User: The target is dTDP-4-dehydrorhamnose 3,5-epimerase from Actinomycetota, and the site is a patch of strands and neighbouring loops. The binder is a nanobody.

Target sequence: MDIHETSLHGVKLIEPTPIPDERGWFLRVFTADAYAQAGIDHTRFVQENQSRSRRGTVRGLHTRSQLSEAKLVRCARGEVFDVVVDLRPWSPTFLRWERFILDDDRHHQVFIPPGCAHGFQAVSDPADVCYRVDAYYDPALDVALAWDDPDLGVPWPLPDPILSERDQGAPSLKEILPRLTDWFGDSPP

Starting nanobody: QVQLAETGGGLVQPGGARTLSCAASESLYEFIRMGWYRQAPGKPRELVAEIILKRYRNYGDSLKGRFTISRDNAANTVNLQMNNLAPEDTALYYCNAEPTQNGDVYDYWGQGTQVTVSS

Folding the sequences together gives this model.
């Protein structure tokens, strides 16, 4: 298992190594030693979620209105176009975003520190996304950011996405921008 | 800088077949979308086929069934199999790739390869 820095400050790419044989392959999906060496506090993860989405579904962009909730994201079945947006005002990569191809072939995972927005589009039918979080769901802190925000310009690979009402009606980056210092602070924790 | 190199063009008899290949200078995992466009004389450039990520394939109108796009990650190539070619398929065929890199997204284009279907 190899763990790399990405273009976004503190966002990490995780490349597991499958062990193949004549029956298929074996994969260590979650391994404490590798995460600890990369500065990921694996002991904090308290919940793992799984979703299944039809092709074209966009889920996101989602964040928490508090500097909490790291995520560890992978695609267990199919393939997704995954997006992370850095919303931390103190970050050297503030307001940058990065895209990742997550699939059931290379098995890449993304570690997302608190203070980022996350979303994906399912390109396969179905696509299963699994993710671990280090904070329980709190609806008072749950925030959506517009998937089609014109200032971000995320190039979602498929047109006419399937969206929840919440994601369709999400605020723009310009609308949440004045709140980001209140949510995430003006200096590193 | 990404380079895209098309091969496989040439003269083909009506009803014939041809495979175009596009070799990328980087891993295909660096692209969210790769595909083929074509431009016949006096006509706008049009989508022939594209592959999004590894598995989702999209074809231009009426080309599905005759044309098949595939990708070979080991060879870093995207291939277009064209069957039952007709004179209206005569065009300059271009490889196109959209990178995964954020904030600076722009398409890469090959120089094109000519396919000419004689009568």
């Amino acid at each position: 298992m190899d763990i790399h820095e990405t273009s976004l400050h503190g966002v990490k790419l995780i490349e597991p190594t499958p062990i193949p044989d004549e029956r298929g392959w074996f994969l260590r999906v979650f391994t404490a030693d590798a995460y600890a060496q990369a500065g990921i506090d694996h002991t904090r993860f308290v919940q793992e979620n799984q979703s299944r989405s039809r092709r074209g579904t966009v889920r996101g962009l989602h964040t928490r209105s508090q500097l909490s909730e790291a995520k560890l994201v992978r695609c267990a079945r199919g393939e997704v176009f995954d997006v992370v947006v850095d919303l931390r005002p103190w970050s050297p990569t503030f307001l940058r975003w990065e895209r990742f191809i997550l699939d059931d072939d290379r098995h890449h995972q993304v570690f997302i520190p608190p203070g980022c927005a996350h979303g994906f589009q399912a390109v396969s039918d179905p696509a299963d996304v699994c993710y671990r979080v280090d904070a329980y769901y709190d609806p008072a802190l749950d925030v959506a950011l517009a998937w089609d925000d014109p200032d971000l310009g995320v190039p979602w690979p498929l047109p006419d996405p399937i969206l929840s009402e919440r994601d369709q009606g999400a605020p723009s980056l310009k609308e949440i921008l004045p709140r980001l210092t209140d949510w995430f602070g003006d200096s590193p924790p | 800088q990404v380079q895209l190199a098309e091969t496989g063009g040439g003269l083909v008899q009506p009803g014939g077949a041809r495979t175009l290949s596009c070799a990328a200078s980087e891993s295909l995992y660096e692209f969210i979308r790769m595909g083929w466009y074509r431009q016949a004389p006096g006509k706008p450039r049009e989508l022939v086929a594209e592959i999004i990520l590894k598995r989702y394939r999209n074809y231009g109108d009426s080309l599905k069934g005759r044309f098949t796009i595939s990708r070979d990650n080991a060879a870093n190539t995207v291939n277009l199999q064209m069957n039952n070619l007709a004179p209206e398929d005569t065009a300059l065929y271009y490889c196109n790739a959209e990178p995964t890199q954020n904030g600076d997204v722009y398409d890469y284009w090959g120089q094109g390869t000519q396919v000419t279907v004689s009568s």

How do they meet?

Reply: All structures and binding effects here come from computed models, not measurements. Numbering runs sequentially along each chain. CDR1 reaches target Phe81 and Asp105, CDR2 lies along target Glu79, and CDR3 follows the strand carrying target Trp97 and Arg99.

User: Does binding survive Arg33Tyr intact?

Reply: No, predicted binding weakens sharply. Binder Arg33 hydrogen-bonds to the backbone of target Pro157, and the tyrosine design has no reliable pose. A rigid ring probably cannot reproduce arginine's flexible reach.

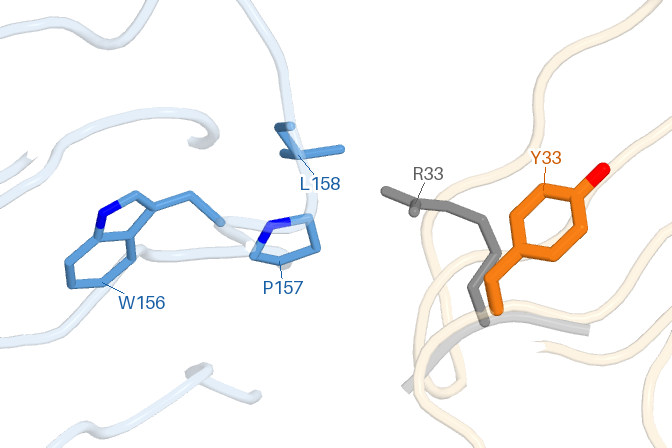
Arg33Tyr near target Pro157, with the old side chain gray, the new orange and target residues blue. Only one of the repeated predictions is pictured each time, with dashes for its possible hydrogen bonds; some don't hold up in repeat predictions, and the text doesn't count them.

User: If we make Tyr29Phe, do we lose predicted affinity?

Reply: Yes, predicted affinity falls. Binder Tyr29 hydrogen-bonds to target Asp105 and rests against target Arg106. Phenylalanine keeps the ring, yet the pose becomes uncertain, suggesting that the hydroxyl matters.

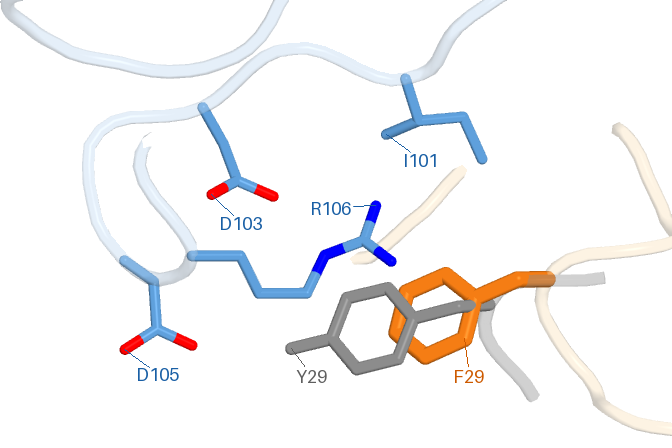
Tyr29Phe beside target Asp105 and Arg106.

User: Would one expect Thr100Asn + Gly103Gln to bind less well than the running best?

Reply: No, better binding is expected, and both mutations carry forward. Binder Asn100 hydrogen-bonds to target Arg99, giving up threonine's backbone bond and packing. Where glycine made no lasting contact, binder Gln103 lies against target Trp97 and hydrogen-bonds to it. That added reach may help, though neither mutation is tested alone.

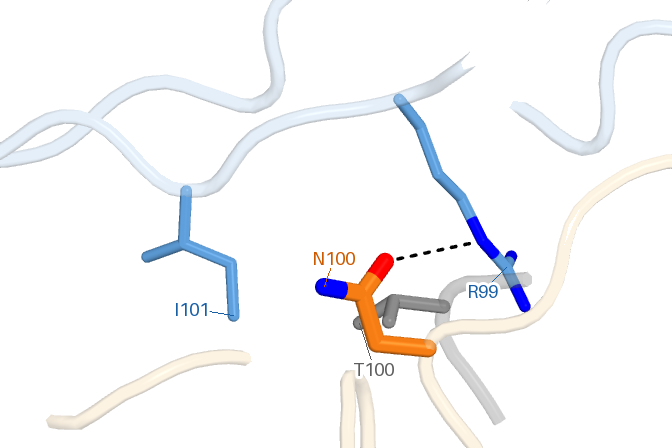
Thr100Asn beside target Arg99 and Ile101.

User: Tell me whether Leu53Phe + Arg55Leu gains or loses modelled affinity.

Reply: It loses much of its predicted affinity. Binder Leu53 nestles among target Glu79, Val80, Ile101 and Val123, while binder Arg55 forms a salt bridge with target Asp104. The design finds no convincing placement, perhaps through crowding, lost charge or both.

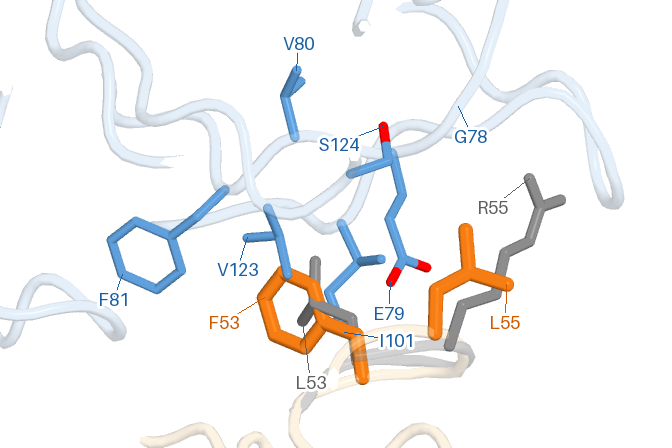
Leu53Phe + Arg55Leu near target Glu79, Ile101 and Val123.

User: Rate Gln103Leu as a modification to binding.

Reply: Harmful, the prediction suggests. Glutamine's hydrogen bonds and packing with target Trp97 disappear, and leucine holds no stable contact. Hydrophobicity alone seems insufficient beside this tryptophan.

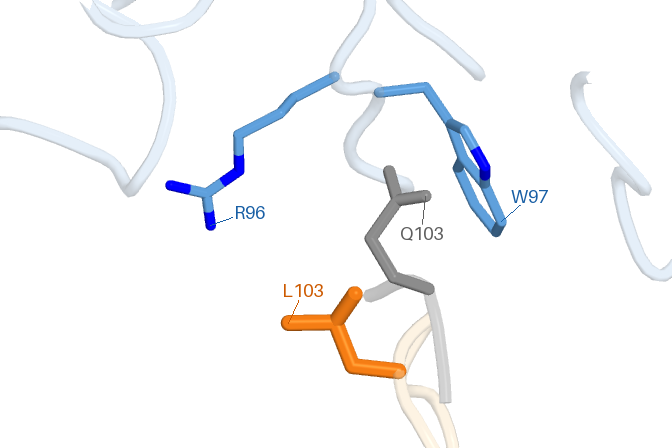
Gln103Leu beside target Arg96 and Trp97.

User: Does binding survive Tyr29Phe + Ile32Phe intact?

Reply: No, it weakens greatly in the model, leaving the pose uncertain. Binder Ile32 sits against target Phe81, Arg99 and Ile101, where a ring may be too bulky. However, Tyr29Phe is already unfavorable alone, so the blame cannot be apportioned.

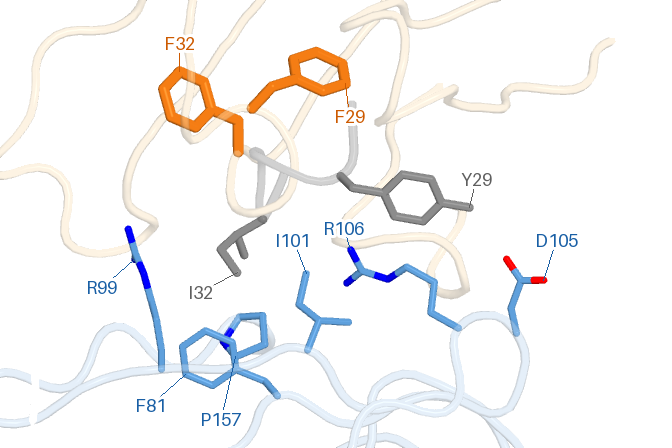
Tyr29Phe + Ile32Phe near target Phe81, Arg99 and Asp105.

User: If we make Asn102Trp + Gln103Phe, do we lose predicted affinity?

Reply: Yes, computed affinity falls steeply. Binder Asn102 hydrogen-bonds to target Ser7, and binder Gln103 to target Trp97. No dependable pose emerges with two large aromatics, which probably sacrifice those bonds and crowd CDR3.

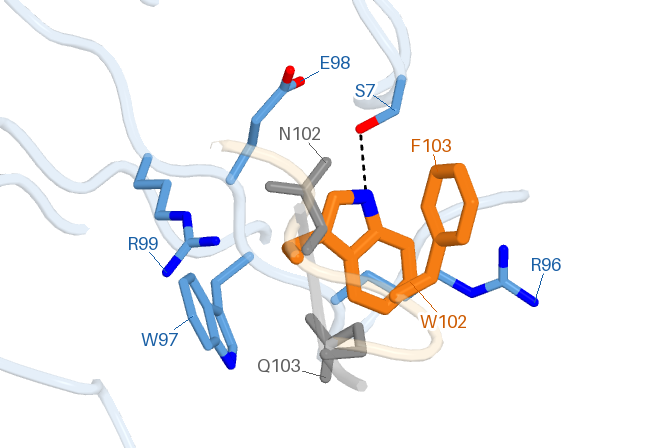
Asn102Trp + Gln103Phe near target Ser7, Trp97 and Glu98.

User: Would one expect Leu53Tyr + Tyr56His to bind less well than the running best?

Reply: Yes, much weaker binding is predicted, with no settled pose. Binder Tyr56 covers target Arg55, Val123 and Leu158, and histidine offers less nonpolar surface. Tyrosine may also overfill the space that binder Leu53 occupies.

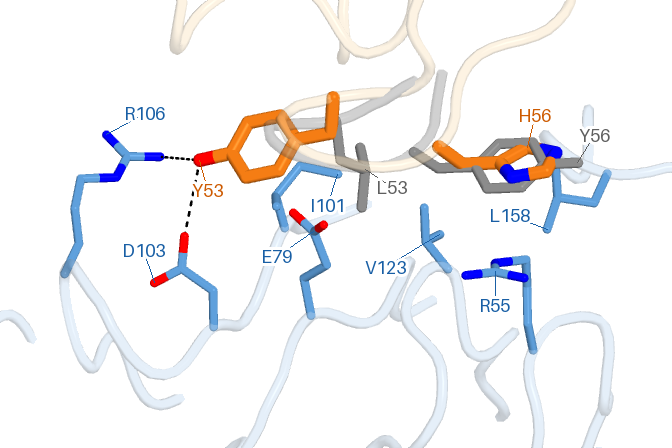
Leu53Tyr + Tyr56His near target Arg55, Val123 and Leu158.

User: Tell me whether Tyr29Phe + Arg55Glu gains or loses computed affinity.

Reply: It is predicted to lose heavily, and cannot be placed reliably. Besides removing the binder's Tyr29 hydroxyl, it puts a negative charge where arginine paired with target Asp104, probably causing repulsion.

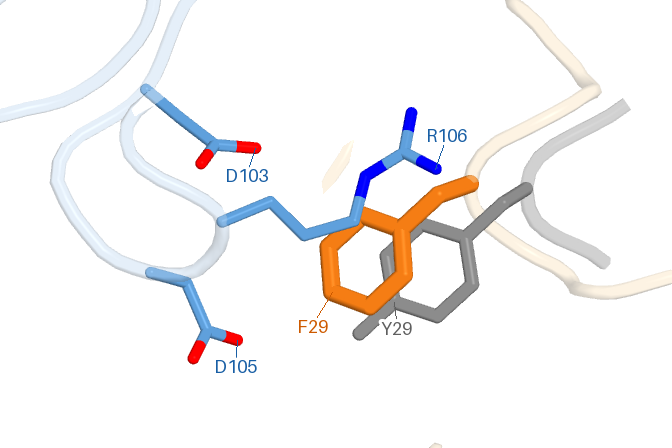
Tyr29Phe beside target Asp103, Asp105 and Arg106.

User: Rate Lys54Ala + Asn102Gly.

Reply: Strongly beneficial by prediction, making this the running best. Binder Ala54 gives up lysine's salt bridge to target Asp105 but keeps the backbone bond to target Glu79. Binder Gly102 trades asparagine's bond to target Ser7 for backbone bonds to target Glu98 and Arg99. Glycine's flexibility may let CDR3 approach the strand more closely, though either mutation could supply the gain.

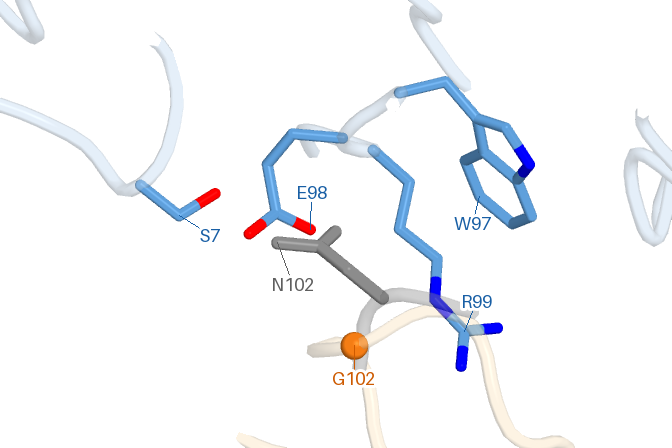
Asn102Gly near target Ser7, Glu98 and Arg99.

User: Does binding survive Ile32Val + Ile52Tyr intact?

Reply: No, modelled binding drops sharply and the pose becomes doubtful. Binder Ile32 touches target Phe81, and binder Ile52 meets target Pro157 and Leu158. Shrinking one while enlarging the other plausibly spoils this hydrophobic fit.

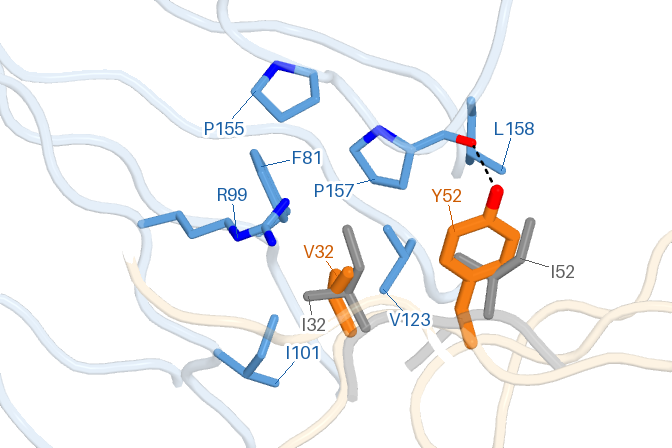
Ile32Val + Ile52Tyr near target Phe81, Pro157 and Leu158.

User: If we make Asn100Glu, do we lose modelled affinity?

Reply: Yes, predicted affinity falls a long way. Binder Glu100 keeps asparagine's packing against target Ile101 and adds hydrogen bonds to target Arg99 and Ile101. But binder Gly102 and Gln103 lose bonds to target Arg99 and Trp97 respectively, so the local gains may come at the loop's expense.

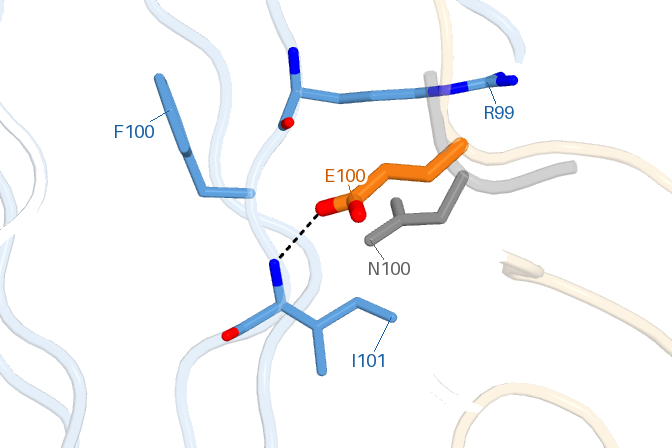
Asn100Glu beside target Arg99, Phe100 and Ile101.

User: Would one expect Phe31Ala + Arg55Lys to bind less well?

Reply: Yes, far weaker binding is expected. Binder position 31 only grazes target Ile101 either way, and lysine retains arginine's backbone bond to target Glu79 and salt bridge to target Asp104. Packing against target Glu79 by that residue is lost, while contacts elsewhere come and go. These shifts do not clearly explain so large a drop.

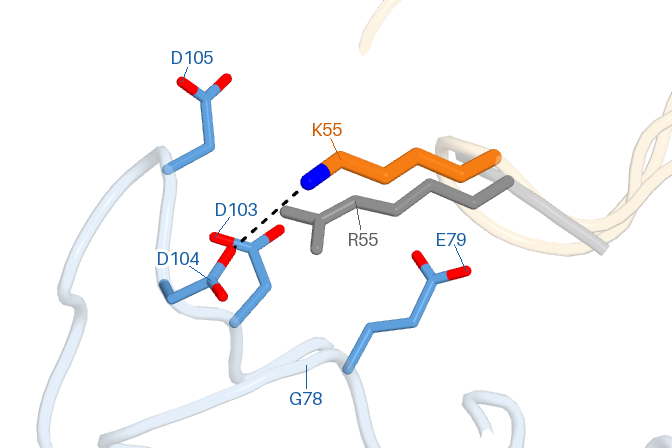
Arg55Lys beside target Glu79 and Asp104.

User: Tell me whether Leu53Lys + Gln101Asp gains or loses predicted affinity.

Reply: It loses a great deal in the prediction, with no trustworthy pose. Lysine brings a charge to where binder Leu53 meets target Val80, Ile101 and Val123, and burying it there is probably costly. Binder Gln101 bonds to target Arg99 through its backbone, which aspartate could also do, so that mutation's share is unclear.

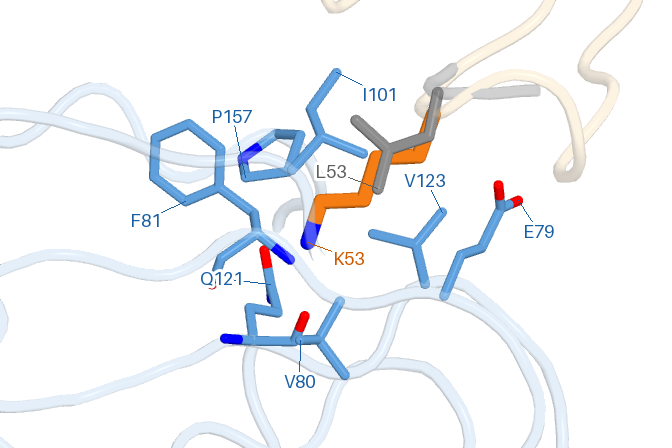
Leu53Lys laid onto the earlier design's pose, near target Val80, Ile101 and Val123.

User: Rate Arg55His as a modification to binding.

Reply: Very harmful, by prediction. Binder Arg55 lies against target Glu79 and pairs with target Asp104, whereas the histidine design has no clear placement. Histidine is shorter and mostly uncharged, so it probably cannot sustain that salt bridge.

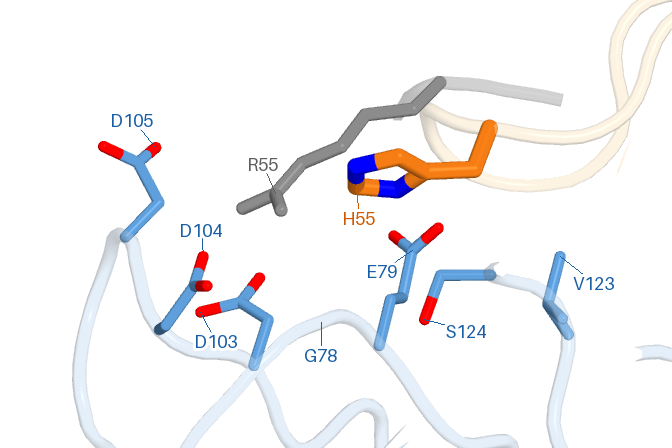
Arg55His near target Glu79 and Asp104.

User: Does binding survive Tyr29Phe + Ala54Gly intact?

Reply: No, predicted binding weakens severely, and the pose is unresolved. Phenylalanine again lacks the hydroxyl that reaches target Asp105. Glycine could keep alanine's backbone bond to target Glu79 but may loosen CDR2, an effect this pair cannot isolate.

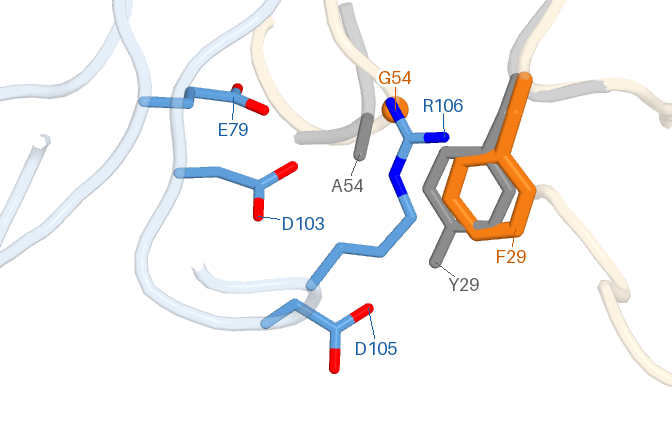
Tyr29Phe + Ala54Gly laid onto the earlier design's pose, near target Glu79, Asp105 and Arg106.

User: If we make Asn100Ser + Gln103Tyr, do we lose predicted affinity?

Reply: Yes, computed affinity falls. Binder Ser100 swaps asparagine's contact with target Ile101 for packing and a backbone bond with target Arg99. Binder Tyr103 still touches target Arg96 but lets go of target Trp97. Binder Gly102 also loses its backbone bonds, and binder Glu98 its salt bridge to target Arg99, suggesting that CDR3 sits less snugly.

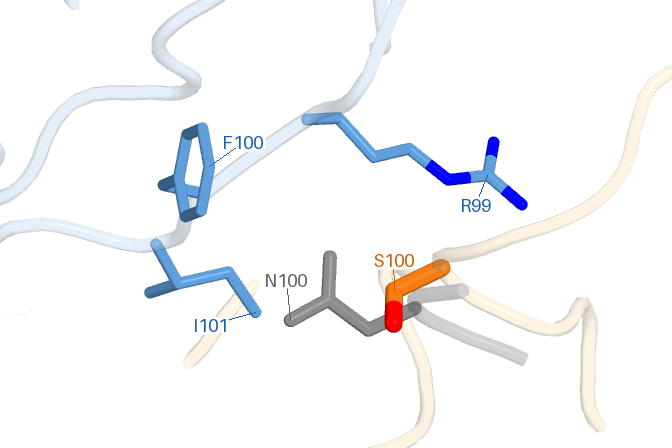
Asn100Ser beside target Arg99, Phe100 and Ile101.

User: Would one expect Pro99Ser to bind less well than the running best?

Reply: No, better binding is predicted, and the mutation is kept. Binder Ser99 only brushes target Arg99, losing proline's backbone bond, but binder Tyr29 and Glu30 gain backbone bonds to that arginine, and binder Ile32 reaches target Pro155. Meanwhile binder Tyr29, Leu53 and Glu98 lose their links to target Asp105, Val80 and Arg99 respectively. Removing proline's rigidity may let the loops settle into a better overall fit.

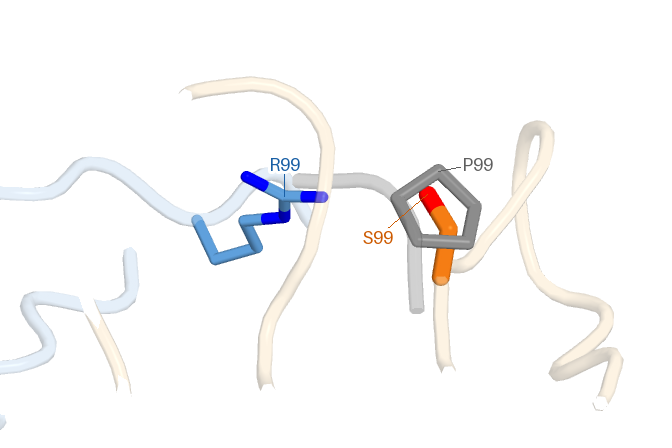
Pro99Ser beside target Arg99.

User: Which design is best overall?

Reply: The one carrying Lys54Ala + Pro99Ser + Thr100Asn + Asn102Gly + Gly103Gln. It is predicted to bind far better than the start, and its interface is modelled with confidence.

Final nanobody: QVQLAETGGGLVQPGGARTLSCAASESLYEFIRMGWYRQAPGKPRELVAEIILARYRNYGDSLKGRFTISRDNAANTVNLQMNNLAPEDTALYYCNAESNQGQDVYDYWGQGTQVTVSS

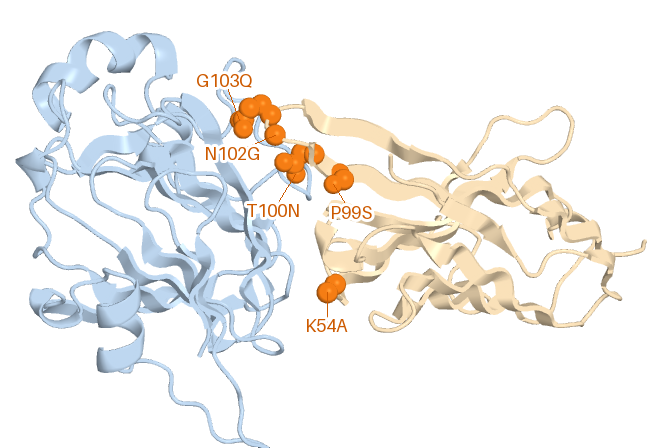
The whole final complex, with the target pale blue, the binder pale orange and side chains that differ from the start as orange spheres.

User: What does this target want from a binder?

Reply: The predictions favor medium-sized aliphatic side chains at binder positions 32, 52 and 53, against target Phe81, Ile101, Val123, Pro157 and Leu158, with binder Tyr56 alongside. Designs with rings or a charge at those three positions fare badly, though each carries a second mutation.

Around that core, they favor binder Arg33 for the backbone of target Pro157, and binder Arg55 for target Glu79 and Asp104. Even the design with lysine at 55 falls short. Binder Tyr29 is preferred to phenylalanine, although its bond to target Asp105 is absent from the final model.

In CDR3, they favor binder Gln103 against target Trp97, with compact, neutral residues before it: Ser99, Asn100 and Gly102. Alanine suffices at binder position 54, where the backbone makes the contact. They argue against glutamate at binder position 100, leucine at 103 and, less certainly, aromatics at 102 or 103.